Side-chain changes in a minibinder against 1-deoxypentalenic acid 11-beta-hydroxylase

The target was 1-deoxypentalenic acid 11-beta-hydroxylase from the PVC group of bacteria, or possibly one domain of it.

Target sequence: MPAVDETTLTQYKNDGYVVVNEVLSAAELQKLRDRMTEISAGQVPSFPKDNIEYEPGSSVARKINQCAQHDEVFMAHATNPQILDVVESLIGPDIKLFGSQCFMKPPGGVEKPYHQDSAYFTIEPREIVTCWTALDNATIDNGCLWVIPGSHNGELLDHDQPWQVGDRVDMQVRAEQIDLAREVPNELAAGSCSFHHSMLLHRSGPNQTDQPRRGLAVHYMSSRSRWTAPSAEKPHYALLRGQEYEGCV

Starting binder, 91 residues: VSRRQRRRFFFKLHRRILELREAGAEDQLEAMVREFVAQPDDDDDDPFAHSDVLSTDEAIDIARRLLGMTPMERYRELMHIANDGDQYFPD

The site on the target included a basic cluster (Arg62, Lys63, Arg168), an aromatic region (Phe98, Tyr120, Phe121) and a largely nonpolar patch (Pro162, Val169, Met171). The starting binder met it with helix 1, helix 4 and the C-terminal loop. All effects on binding were estimated from computed structures, and neither was tested by experiment. Each trial was made from, and compared with, the best design so far, called the baseline.

Trial 1. Changing tyrosine 88 to serine in the binder's C-terminal loop was predicted to weaken binding. The tyrosine had hydrogen-bonded to target Lys63, whereas serine only grazed target Asn65, so its hydroxyl probably lacked the necessary reach. Binder Arg4 and Phe11 also lost contacts, and the starting design remained the baseline.

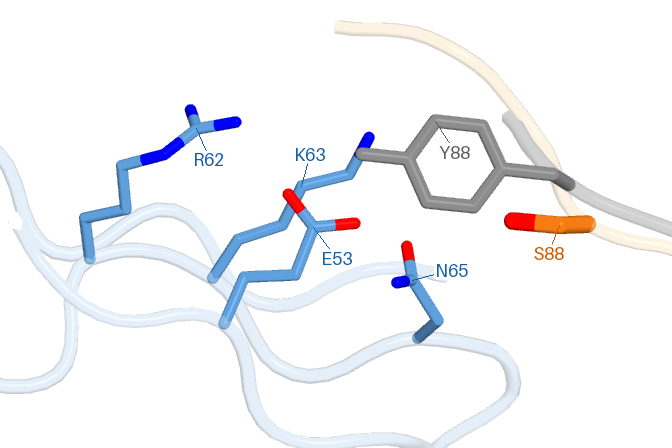
Tyrosine 88 to serine, with the old side chain gray, the new one orange, and target Glu53, Arg62, Lys63 and Asn65 blue. Here and below, any dashes link polar atoms that lie close in one sampled model; some don't hold up in repeat predictions, and the text doesn't count them.

Trial 2. Arginine 7 to alanine in helix 1, methionine 72 to glutamate in helix 4 and phenylalanine 89 to leucine in the terminal loop were combined. The modelled interface deteriorated sharply, and the binder could not be placed reliably. Met72 had rested against target Tyr120, His159 and Met171, and Phe89 against a surface including target Phe98, Phe121 and His219. A charge at the first spot or a missing ring at the second could have been costly, but the changes were not separated. None was kept.

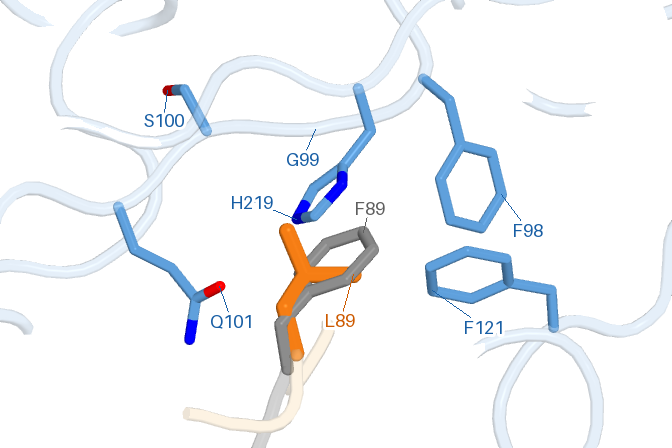
Phenylalanine 89 to leucine, with target Phe98, Gly99, Gln101, Phe121 and His219.

Trial 3. With histidine 14 changed to phenylalanine in helix 1, the modelled interface improved. Histidine had made no lasting contact, while phenylalanine lay against target Pro162 and Met171, nonpolar side chains that plausibly suited a hydrophobic ring. Binder Leu18 also reached target Pro162, although binder Phe89 lost some packing. This design became the baseline.

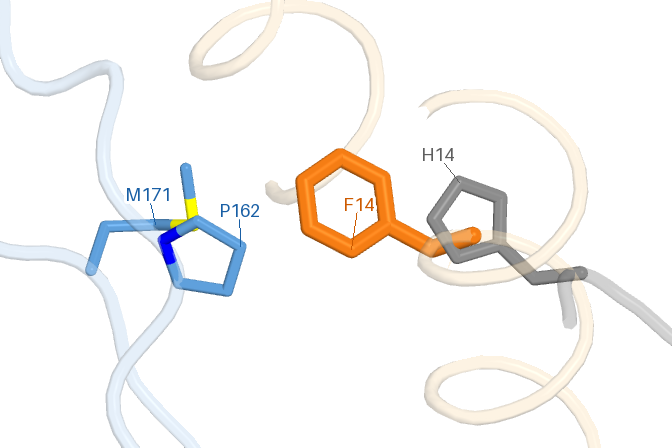
Histidine 14 to phenylalanine, with target Pro162 and Met171.

Trial 4. Methionine 72 to histidine in helix 4, with glutamine 87 to histidine and phenylalanine 89 to tyrosine in the terminal loop, was predicted to weaken binding greatly. No dependable arrangement of the complex emerged. Gln87 had hydrogen-bonded to target Tyr237 and the backbone of target Phe98, which histidine may not have matched. The other changes put polar groups where nonpolar side chains had packed. Any of these could have contributed, and the baseline stood.

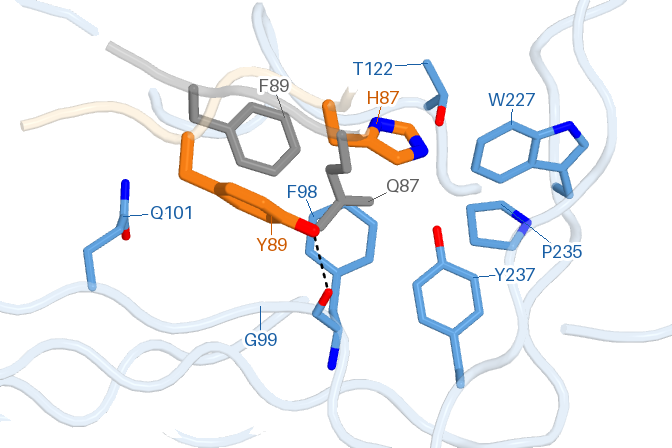
Phenylalanine 89 to tyrosine and glutamine 87 to histidine, with target Phe98, Gln101, Thr122, Trp227 and Tyr237.

Trial 5. Phenylalanine 11 to lysine in helix 1, with tyrosine 75 to phenylalanine and arginine 76 to asparagine in helix 4, was predicted to strengthen binding. Lys11 kept contact with target Val169 but not Pro162 or Gln164. Phe75 retained the packing against target Tyr120, Asp170 and Met171 without the hydrogen bond to the Val169 backbone. Asn76 still bonded to the target Ala119 backbone but lacked arginine's packing. These local losses did not explain the gain, which may have come from a shift in the binder's position. Binder Arg3 and Arg7 gained hydrogen bonds with target Asp50, and binder Phe14 reached target Val169, while helix 1 gave up salt bridges. All three changes entered the baseline, with none individually credited.

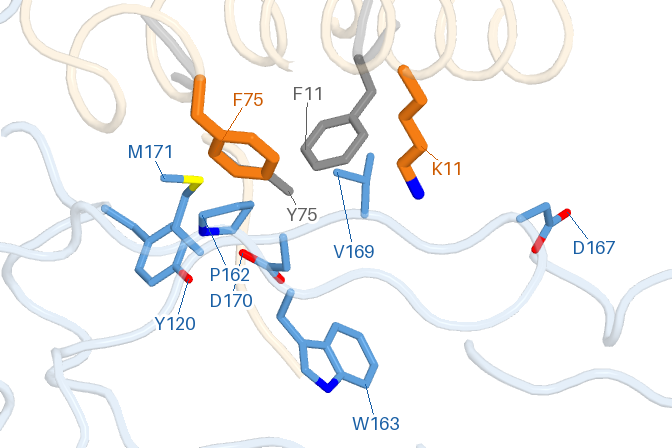
Tyrosine 75 to phenylalanine and phenylalanine 11 to lysine, with target Tyr120, Pro162, Val169, Asp170 and Met171.

Trial 6. Helix 1 received arginine 4 to phenylalanine, arginine 7 to tyrosine and leucine 18 to threonine, and the modelled interface deteriorated. Phe4 gained packing along target Asp50 to Glu53. However, Tyr7 lacked the hydrogen bond to the target Asp50 backbone, and the smaller, more polar Thr18 scarcely reached target Pro162. Binder Arg15 also lost bonds to the backbone of target Gly166 and Asp167. The losses apparently outweighed the new packing, and the changes were dropped.

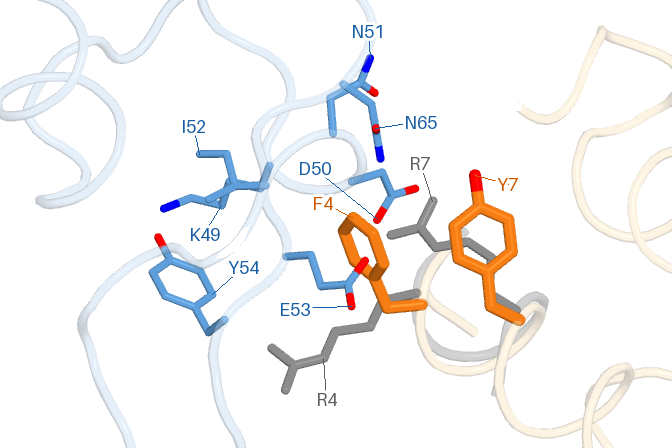
Arginine 4 to phenylalanine and arginine 7 to tyrosine, with target Lys49 through Tyr54 and Asn65.

Trial 7. Phenylalanine 75 to tyrosine and asparagine 76 to arginine in helix 4, with glutamine 87 to phenylalanine in the terminal loop, were predicted to weaken binding greatly. The two reversions recovered most of their earlier contacts. Phe87 lay among the target's aromatic residues but could not reproduce the hydrogen bonds that Gln87 by now made with target Thr122 and the Tyr120 backbone. That loss was a plausible contributor, though not isolated, and binder Arg3 and Arg15 lost hydrogen bonds too. The baseline was retained.

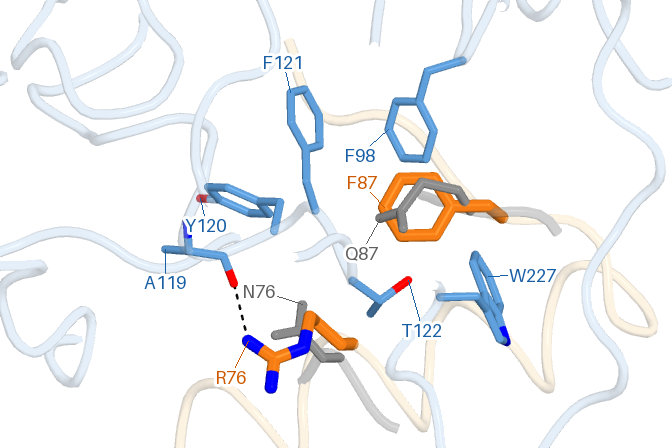
Glutamine 87 to phenylalanine and asparagine 76 to arginine, with target Phe98, Ala119 through Thr122, and Trp227.

Trial 8. After phenylalanine 14 to leucine and arginine 15 to glutamine in helix 1, plus aspartate 45 to proline in a loop, the modelled interface deteriorated. Phe14 had covered target Val169 and Met171, and Arg15 had hydrogen-bonded to the target backbone from Gly166 to Arg168. Neither replacement held a contact, perhaps because both were shorter and glutamine offered fewer donors to backbone carbonyls. Position 45 had no stable contact in either form. The changes were discarded.

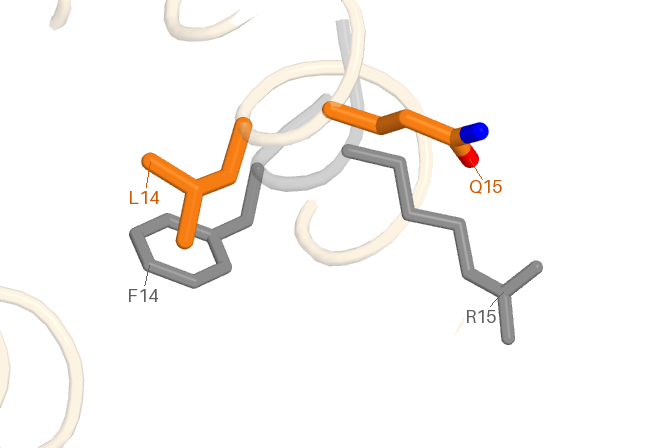
Arginine 15 to glutamine and phenylalanine 14 to leucine, with the old binder superimposed on the new pose and no target residue near enough to draw.

Trial 9. Alanine 49 to proline, in a binder loop, was predicted to weaken binding greatly. Neither residue engaged the target steadily, so local contacts offered no explanation. Binder Arg15 nevertheless lost its hold on target Gly166 and Asp167. Proline restricts backbone geometry and may have disturbed helix 1 indirectly. Alanine stayed.

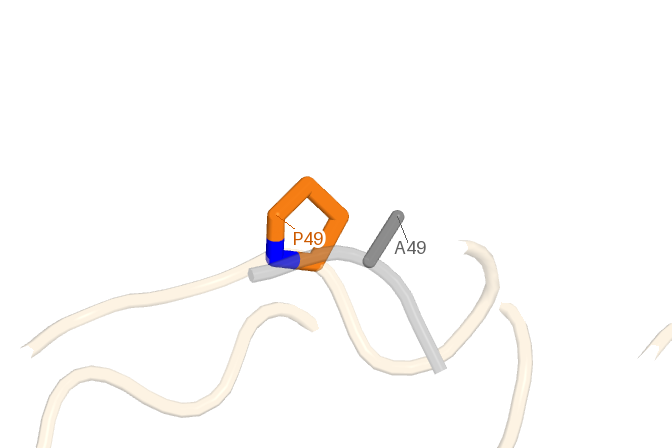
Alanine 49 to proline, with no target residue close enough to show.

Trial 10. Lysine 11 to tyrosine in helix 1 accompanied phenylalanine 89 to isoleucine and aspartate 91 to asparagine in the terminal loop. The modelled interface deteriorated severely, leaving the binder's placement uncertain. Asp91 had formed salt bridges with target Arg62, Lys63 and Arg168, a cluster less suited to a neutral amide. Isoleucine also removed the ring facing the target's aromatic region. The cost could not be assigned to one change, and none was carried forward.

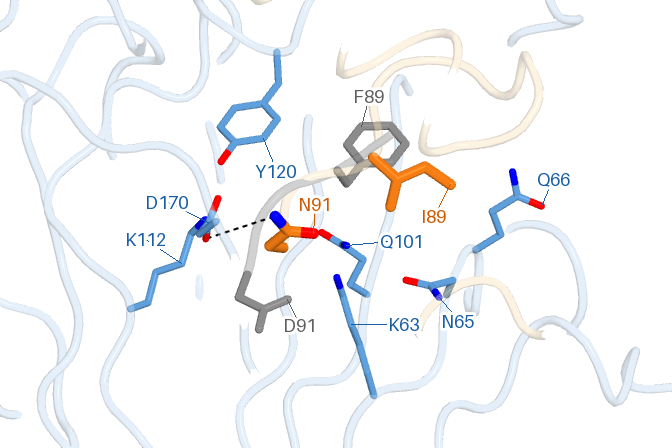
Aspartate 91 to asparagine and phenylalanine 89 to isoleucine, with target Lys63, Gln101, Lys112, Tyr120 and Asp170.

Trial 11. Histidine 80 to phenylalanine in helix 4 left predicted binding about the same. The new ring kept contact with target Trp227 and Ala232 and added Thr122 and Ala229. The wider packing brought no evident benefit, so histidine remained.

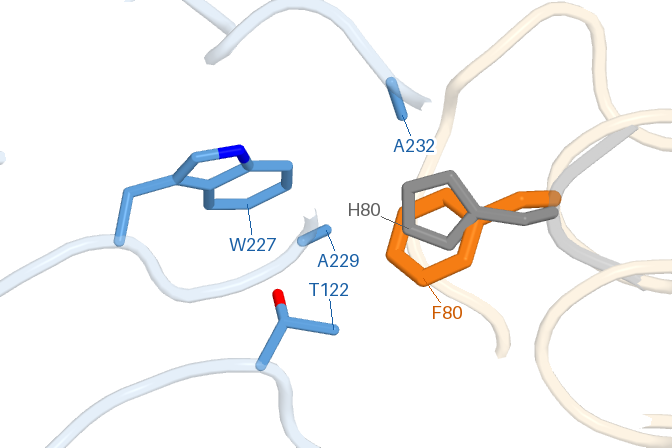
Histidine 80 to phenylalanine, with target Thr122, Trp227, Ala229 and Ala232.

Trial 12. When glutamine 28 was changed to arginine in a binder loop, the modelled interface was essentially unchanged. Neither side chain made a persistent target contact, suggesting that the added charge found no partner. The change was not kept.

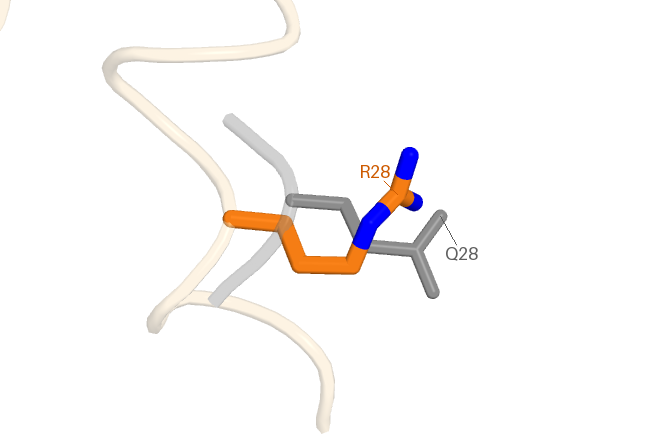
Glutamine 28 to arginine, with no target residue within drawing range.

Trial 13. Aspartate 61 to glutamate in helix 3 made little difference to predicted binding. It preserved the charge and lengthened a side chain that had no stable contact with the target before or after. The baseline stood.

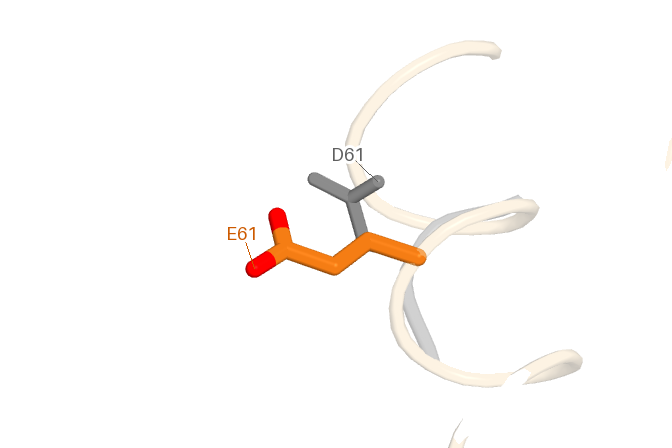
Aspartate 61 to glutamate, with no target residue near enough to appear.

Trial 14. With aspartate 27 changed to glycine in a binder loop, the modelled interface held roughly level. Lost charge and added flexibility seemed tolerable at this position, where neither residue settled against the target. Aspartate was retained.

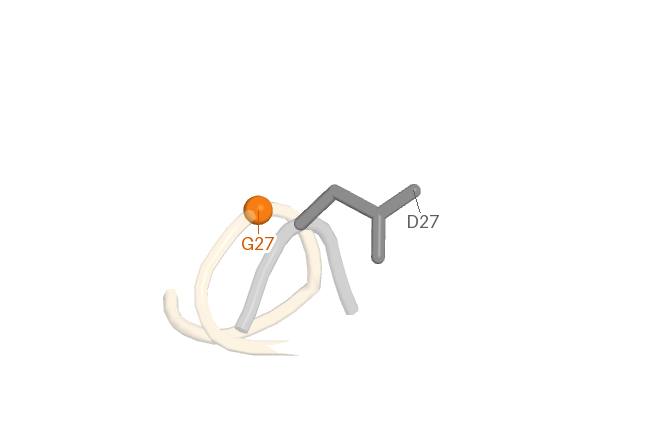
Aspartate 27 to glycine, with no target residue close enough to draw.

Trial 15. Arginine 3 to lysine in helix 1 had no appreciable effect on predicted binding. Both residues leaned against target Asp50 and hydrogen-bonded to it through their own backbone, which probably explained why either long, basic side chain served. The baseline kept arginine.

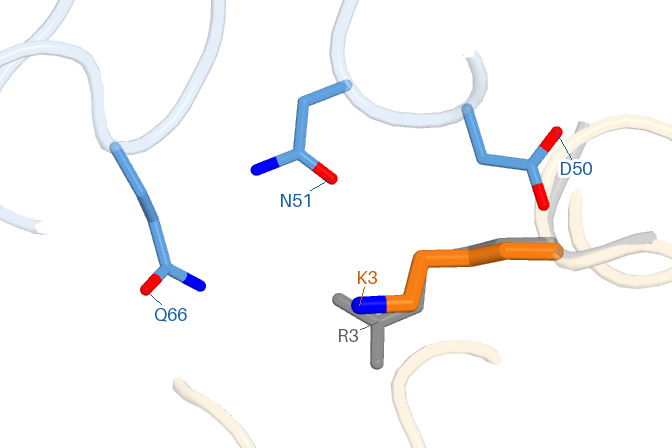
Arginine 3 to lysine, with target Asp50, Asn51 and Gln66.

The best design came from trial 5 and was predicted to bind far more strongly than the start, with a confidently modelled interface. It carried phenylalanine 11 to lysine, histidine 14 to phenylalanine, tyrosine 75 to phenylalanine and arginine 76 to asparagine.

Final binder: VSRRQRRRFFKKLFRRILELREAGAEDQLEAMVREFVAQPDDDDDDPFAHSDVLSTDEAIDIARRLLGMTPMERFNELMHIANDGDQYFPD

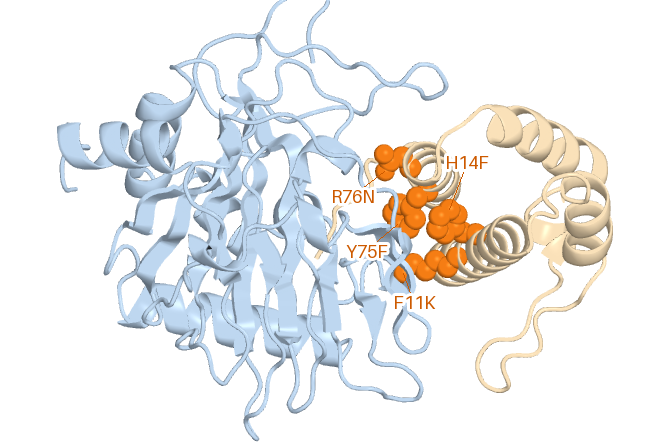
The final complex, with the target pale blue, the binder pale orange and side chains differing from the start as orange spheres.

On binder helix 1, the predictions favored a hydrophobic ring at position 14 against the target's nonpolar patch, the only gain traced to a single change. Beside it, the favored design used Leu18 against target Pro162, and Arg7 and Arg15 as long hydrogen-bond donors to the target backbone. On helix 4, it placed nonpolar Met72 and Phe75 against target Tyr120 and Met171, with Asn76 bonding to the target Ala119 backbone. Binder Lys11, Phe75 and Asn76 were supported only as a set.

In the binder's terminal loop, the predictions favored a hydrogen-bonding glutamine at 87, tyrosine over serine at 88, phenylalanine at 89 for the aromatic region and aspartate at 91 for the basic cluster. They argued against replacing Met72, Gln87, Phe89 or Asp91, although that evidence came entirely from combined changes. They also disfavored shortening positions 14 and 15 together, again in a combined trial, and proline at 49 despite its lack of steady target contact.